User: The target is an LXG domain-containing protein from Listeria, possibly just one domain of it, and the binder is a 69-residue minibinder.

Target: MKKIFAKSGGNLSGSEKIFLDAAEALALTQGMKMTIQYDMNELQKTYKKAIDNADDLWRDTLKDARTIGTSLSESERLDALASGGATEASIRTKPKAKYQKKLTKLTAIQKEYDELINNIKHAIAEQLQNDQELAQQIGSA

Starting design: DDDDDDDDEDDEELEKLYKEIDEDMAEALKLVKKMPKGPSKKGMKKLIKLLRDINKKMKKLFELMRKYP

Folding the sequences together gives this model.
Amino acid sequence: MKKIFAKSGGNLSGSEKIFLDAAEALALTQGMKMTIQYDMNELQKTYKKAIDNADDLWRDTLKDARTIGTSLSESERLDALASGGATEASIRTKPKAKYQKKLTKLTAIQKEYDELINNIKHAIAEQLQNDQELAQQIGSA
Amino acid sequence: DDDDDDDDEDDEELEKLYKEIDEDMAEALKLVKKMPKGPSKKGMKKLIKLLRDINKKMKKLFELMRKYP
Repeated sequence: MKKIFAKSGGNLSGSEKIFLDAAEALALTQGMKMTIQYDMNELQKTYKKAIDNADDLWRDTLKDARTIGTSLSESERLDALASGGATEASIRTKPKAKYQKKLTKLTAIQKEYDELINNIKHAIAEQLQNDQELAQQIGSA
Repeated sequence: DDDDDDDDEDDEELEKLYKEIDEDMAEALKLVKKMPKGPSKKGMKKLIKLLRDINKKMKKLFELMRKYP
């Protein structure tokens, strides 16, 4: 069930060792895929939500300023907010840019990872096909 | 590139790790593209080691991204 011929002759042939290495590479690939899908999805959701929350936070900040400063113009309210460090740049624009940058990096990593995984699977399948007669001779694992 | 901003310190660590992952993936792809020309135990061992390194760095990247969202 486990390693079929690890014990039988004491030595593995070159082809048997290549099959074991290919199986390990595929298992590592599957582990990477599982990790990437789970962690990537969680991070993407977090960053998308943070982008939306930045919009909501700025909108709510302006709403609160209008509630408190009813006798002020919008320009006067913005100036008052800015004097306290609350600007559109600090609350909305800079945070959105920060999260968008991270989201873009995740997407780029995902594309590169998908290309690598597809090429690994293709190359291993092609190599096993080339050694098919040896692999099928045993009725192997 | 210096310490212009404290927030840039965690971004710098992420950028370094991203570059390392990108380089490792590019190297792994080169090894994979050589495989169909014939079986190579050395090439397969290098690929496995590199995949382990990529996986470790990817887990670190995600850990940092969660810590500094």

How does this design sit?

Advisor: Every structure and outcome here is computed, not measured. Two binder helices lie along a helical face of the target. On the first, Y18, M25, L29 and V32 cover the target's stretch from I109 to I120, while E15 pairs with target K105. On the second, M44, I48, L51, M58, F62 and M65 follow the target from D21 to Y47, with R52 and R66 forming salt bridges to target E24 and D39.

User: E15->L with K45->L: keep or toss, binding-wise?

Advisor: Toss; predicted binding worsens sharply. E15 pairs with target K105, which leucine cannot do, and K45 only grazes target D21. The variant has no reliable placement on the target, so neither mutation can be singled out.

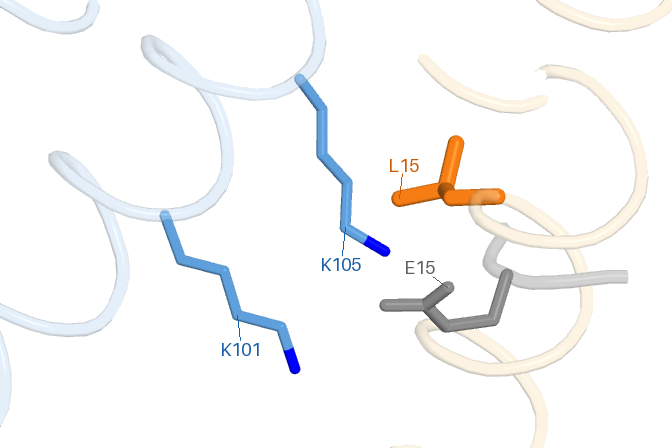
E15->L laid onto the earlier pose near target K101 and K105, with the old side chain gray, the new one orange and target residues blue. Only one of the repeated predictions is pictured each time, with dashes for its possible hydrogen bonds; a bond that most other predictions lack is treated as absent in the text.

User: What is the expected binding outcome of Y18->V with R66->E?

Advisor: Probably unchanged binding. Valine still touches target I109. E66 stays against target L43 but gives up arginine's salt bridge to target D39. The pose shifts and binder D11 pairs with target K105, which may compensate. The starting design remains the running best.

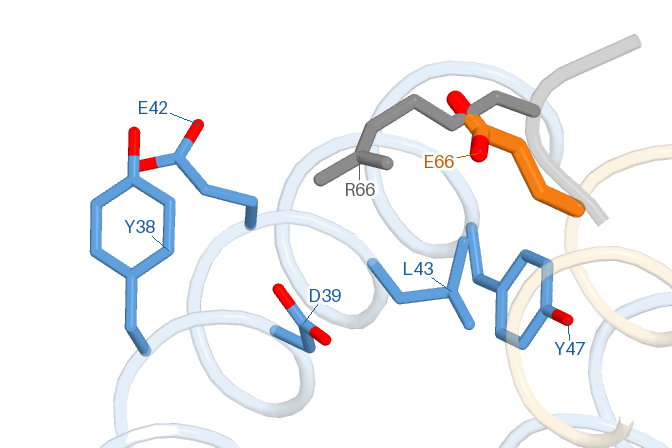
R66->E beside target D39, E42 and L43.

User: Tell me plainly whether A28->Y, I48->H and N55->L help or harm binding.

Advisor: They harm it badly, by prediction. Y28 reaches target I120 as well as L116, and L55 stays on target M32. But H48 touches only E24 of the target, where isoleucine also covers D21 and A25. Binder L51 and M58 lose target I120 and I109, so the added bulk may unsettle neighboring packing.

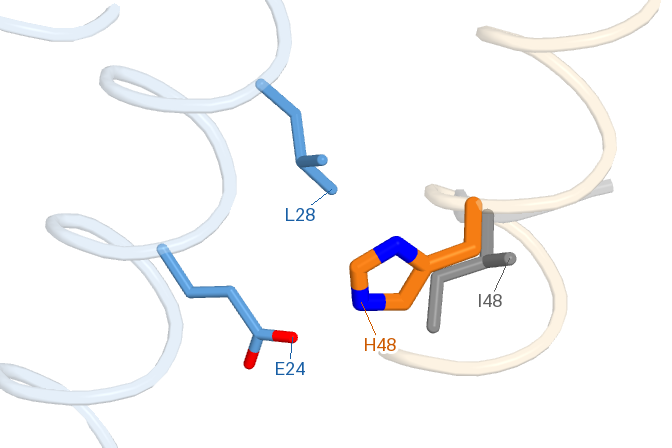
I48->H near target E24 and L28, with the old binder laid onto the new pose.

User: Keep or toss M25->I with M65->E?

Advisor: Keep; predicted binding improves. I25 preserves methionine's contacts with target E112, Y113 and L116. E65 leaves target L106 but stays on L43, hydrogen bonds to Y47 and forms a salt bridge with K102, which loses its backbone hydrogen bonds to the binder's tail. An acid plausibly suits this polar edge, though isoleucine may contribute too. Both mutations enter the running best.

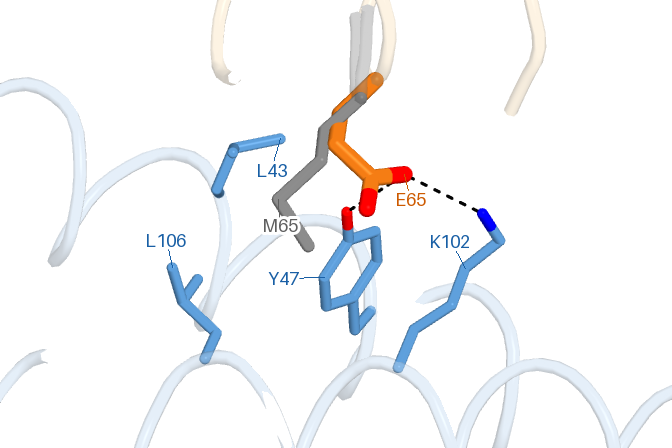
M65->E among target L43, Y47, K102 and L106.

User: What is expected from I25->D, M58->K and F62->L?

Advisor: Probably diminished binding. D25 loses target Y113 and L116 and puts a negative charge beside target E112. K58 retains target I109 and gains Y113 but leaves I36 and M40, while L62 lets go of target D39 and L43. Placing charges in a largely nonpolar seam is a likely cost.

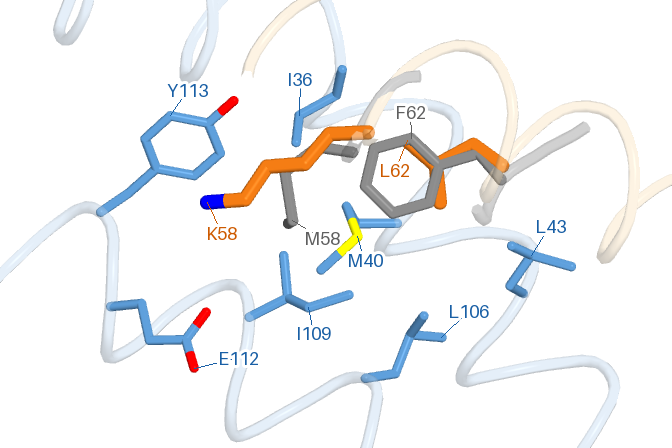
F62->L and M58->K near target I36, M40, L43 and I109.

User: Do Y18->L, M44->L and F62->L help or harm?

Advisor: They are predicted to harm binding severely. In the running best, Y18 rests on target K105 and I109, M44 on target D21 and A22, and F62 on target I36, D39, M40 and L43. With leucine at all three, no dependable pose emerges. Shape may matter beyond hydrophobicity, but the culprit is unclear.

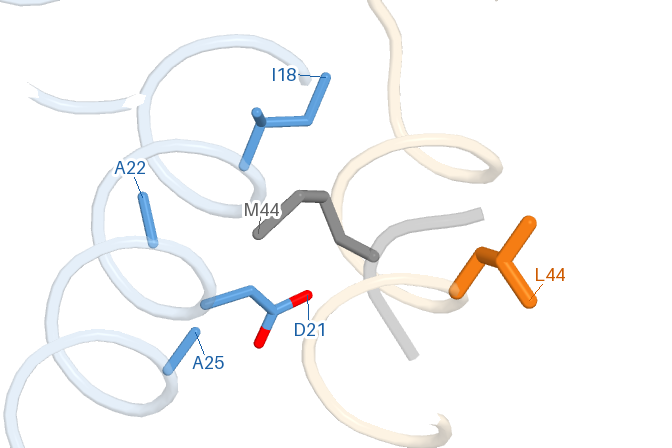
M44->L laid onto the earlier pose near target D21, A22 and A25.

User: S40->E, M58->L and E65->D: keep or toss?

Advisor: Toss; modelled binding is far worse. S40 only brushes target I18, but M58 nestles among target I36, M40 and I109, and E65 links target Y47 and K102. Leucine and aspartate may lack the reach for those jobs, though with no trustworthy pose that remains a guess.

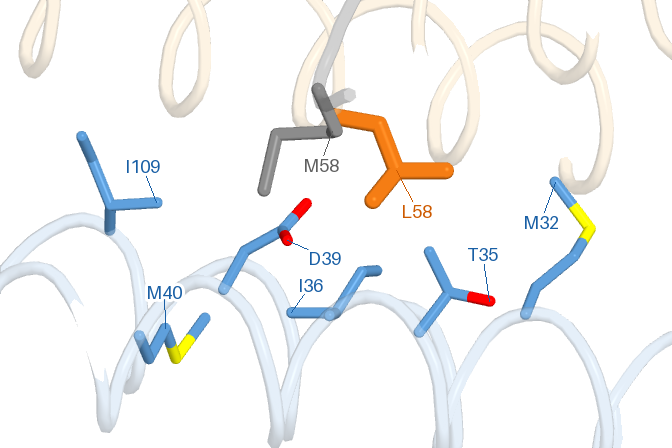
M58->L near target I36, M40 and I109.

User: What outcome is expected for I48->N, R52->F and F62->R?

Advisor: Probably weaker binding. N48 keeps target A25 but loses D21 and E24. F52 cannot maintain arginine's salt bridge to target E24 and hardly reaches L28. R62 pairs with target D39 but abandons I36, M40 and L43. The new charge pair apparently does not repay the combined losses.

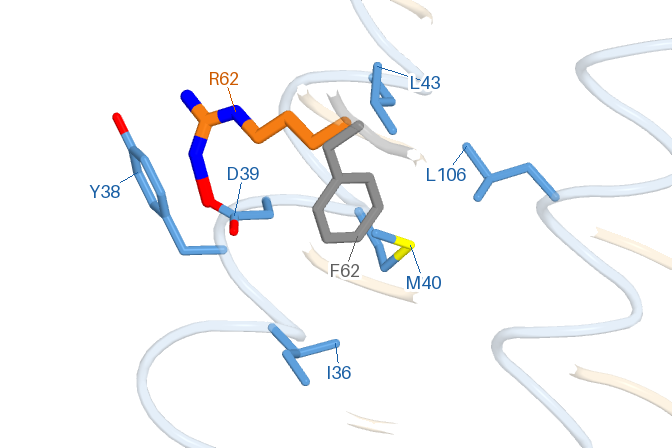
F62->R beside target I36, D39, M40 and L43.

User: Plainly, do Y18->F, F62->L and R66->K help or harm?

Advisor: Neither, really, in the prediction. F18 adds target L106 to K105 and I109, while L62 loses target L43. K66 forms a salt bridge with target D39, which R66 only skims in the running best. Binder L51 and M58 shed some packing, so gains and losses may cancel. None is carried forward.

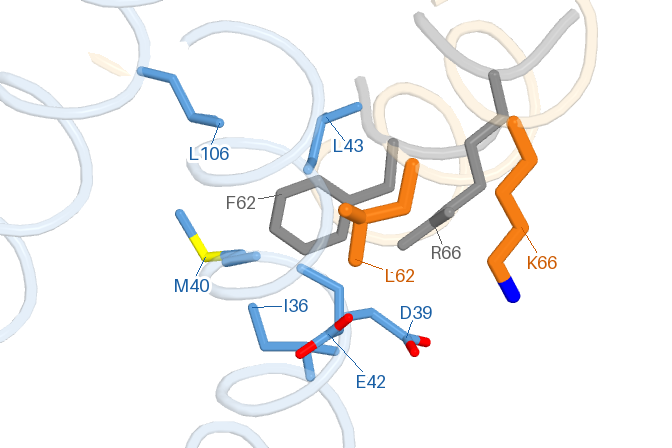
F62->L and R66->K near target I36, D39, M40 and L43.

User: Keep or toss Y18->L, S40->Y and N55->W?

Advisor: Toss; predicted binding falls steeply, and the variant finds no convincing pose. Y18 lies on target K105 and I109, S40 just reaches target I18, and N55 sits against target M32. The new rings might crowd the interface. Y18->L appears in an earlier steep drop too, but never alone.

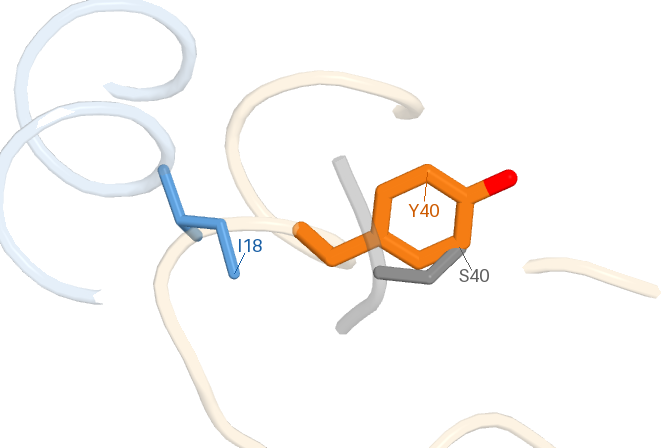
S40->Y laid onto the earlier pose near target I18.

User: What should I expect from A28->V with R52->Y?

Advisor: Probably diminished binding. V28 adds target I120 to alanine's contact with L116. Y52 stays on target L28 but forfeits the salt bridge to E24, and binder I25 slips off target Y113. Either the lost charge pair or extra bulk at position 28 could be responsible.

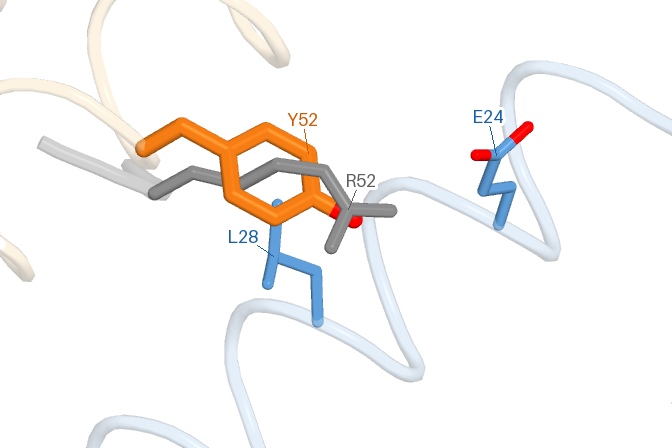
R52->Y beside target E24 and L28.

User: Tell me whether D22->S, A28->G and L29->F help or harm.

Advisor: They help, according to the prediction. D22 sits near a like charge, target E112, whereas S22 hydrogen bonds to it. G28 withdraws almost entirely from target L116, and F29 covers the same target E115, L116 and N119 as leucine, with a broader face. Binder Y18 gains target L106 and I25 gains target I109, although I48 loses some packing. Relieving repulsion is a plausible explanation, but the credit is shared. All three join the running best.

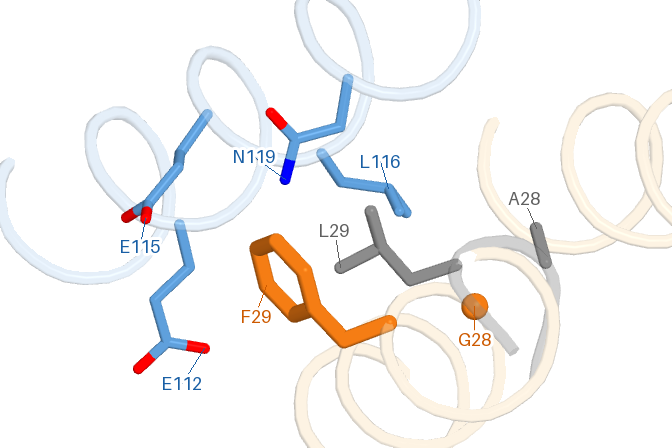
L29->F and A28->G near target E115, L116 and N119.

User: P36->R with S40->T: keep or toss?

Advisor: Either; predicted binding is about the same, so the running best stands. Neither original loop residue holds the target steadily, and T40 is no different. R36 merely skims target N119, H122, A123 and E126, while binder P39 loses some packing. These positions seem peripheral.

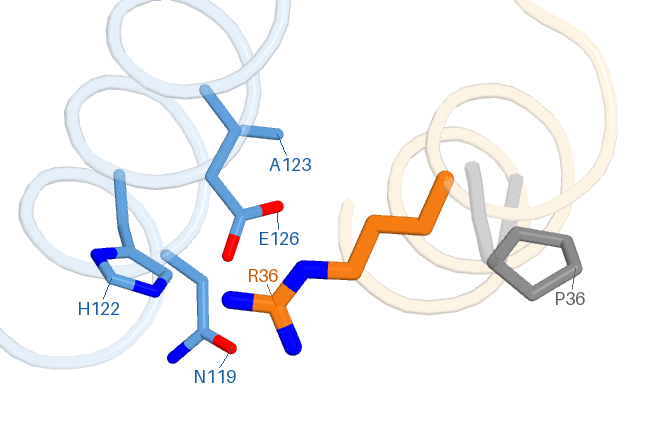
P36->R near target N119, H122, A123 and E126.

User: What is the expected outcome of E15->A, G38->K and F62->L?

Advisor: Probably unchanged binding. A15 drops the salt bridge to target K105, and L62 loses target I36 while keeping D39, M40 and L43. K38, replacing a glycine with little contact, makes a backbone hydrogen bond to target Q127, as do binder P36 and S40. The E15 bridge looks dispensable here, perhaps offset by the loop. The running best stays.

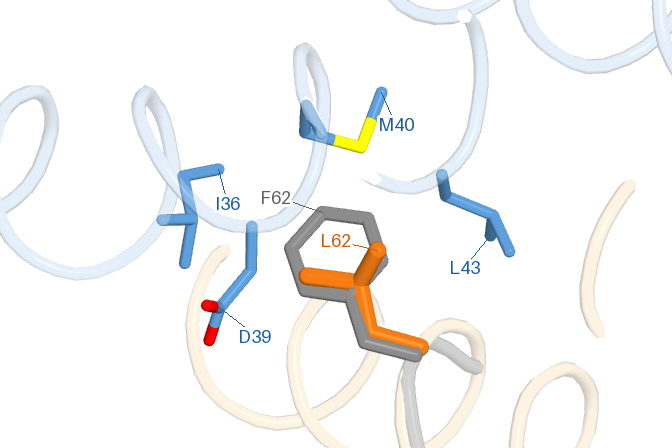
F62->L among target I36, D39, M40 and L43.

User: Do E15->D, K41->F and L47->M help or harm?

Advisor: Neither, really; computed binding hardly moves. D15 preserves the bridge to target K105, and M47 touches target I120 just as leucine does. F41 reaches target D21, where lysine has no lasting contact, but binder P39 loses target A123, I124 and Q127. These mutations are not retained.

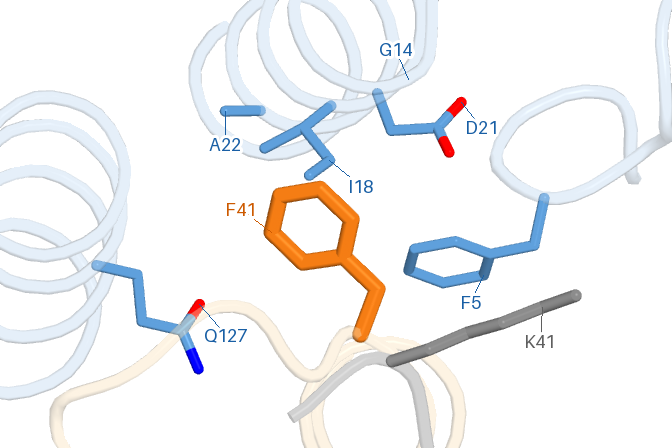
K41->F near target I18, D21 and A22.

User: S22->Q with G28->A: keep or toss?

Advisor: Toss; predicted binding worsens. Q22 rests on target I109 and gives up serine's hydrogen bond to target E112. A28 regains target L116, but binder I25 loses target I109. The missing hydrogen bond may matter, though restoring alanine's methyl group could also shift the fit.

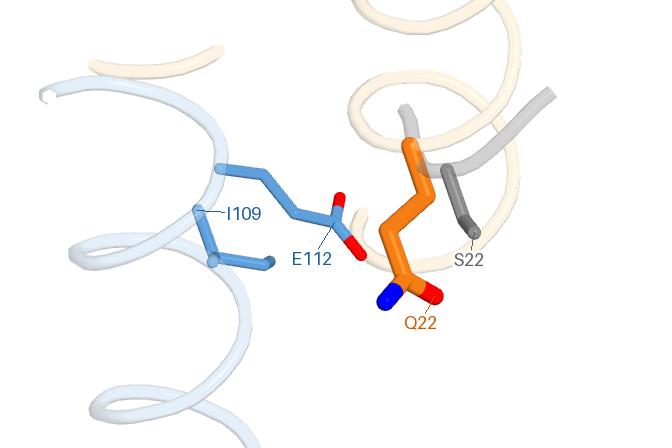
S22->Q beside target I109 and E112.

User: Which design comes out best overall?

Advisor: The one carrying D22->S, M25->I, A28->G, L29->F and M65->E. It is predicted to bind better than the start, with a confidently modelled interface.

Final design: DDDDDDDDEDDEELEKLYKEISEDIAEGFKLVKKMPKGPSKKGMKKLIKLLRDINKKMKKLFELERKYP

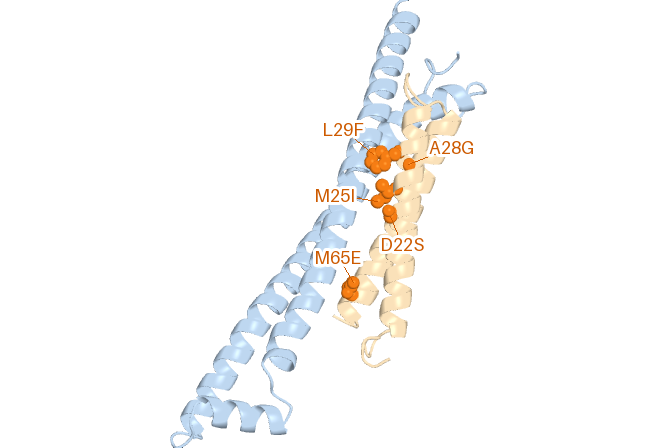
The whole final complex, with the target pale blue, the binder pale orange and side chains that differ from the start as orange spheres.

User: What does this target want from a binder?

Advisor: The predictions favor a long nonpolar seam with matched polar groups at its edges. On the binder's first helix, Y18, I25, F29 and V32 cover the target from K105 to I120. On the second, M44, I48, L51, M58 and F62 supply hydrophobic side chains, the last two around target I36 and M40. Leucine at binder position 62 is tolerated in some combinations.

At the edges, they favor a small hydrogen-bonding residue at binder position 22 facing target E112, and glutamate at 65 reaching target Y47 and K102. Position 28 fares best small, and R52 seems worth retaining. The loop substitutions bring no predicted gain.

They disfavor acids beside target E112, charges at binder positions 25, 58 and 62, polar replacements for I48, and bulkier residues at 28 or 55. Because every step combines mutations, these preferences are inferences about individual positions.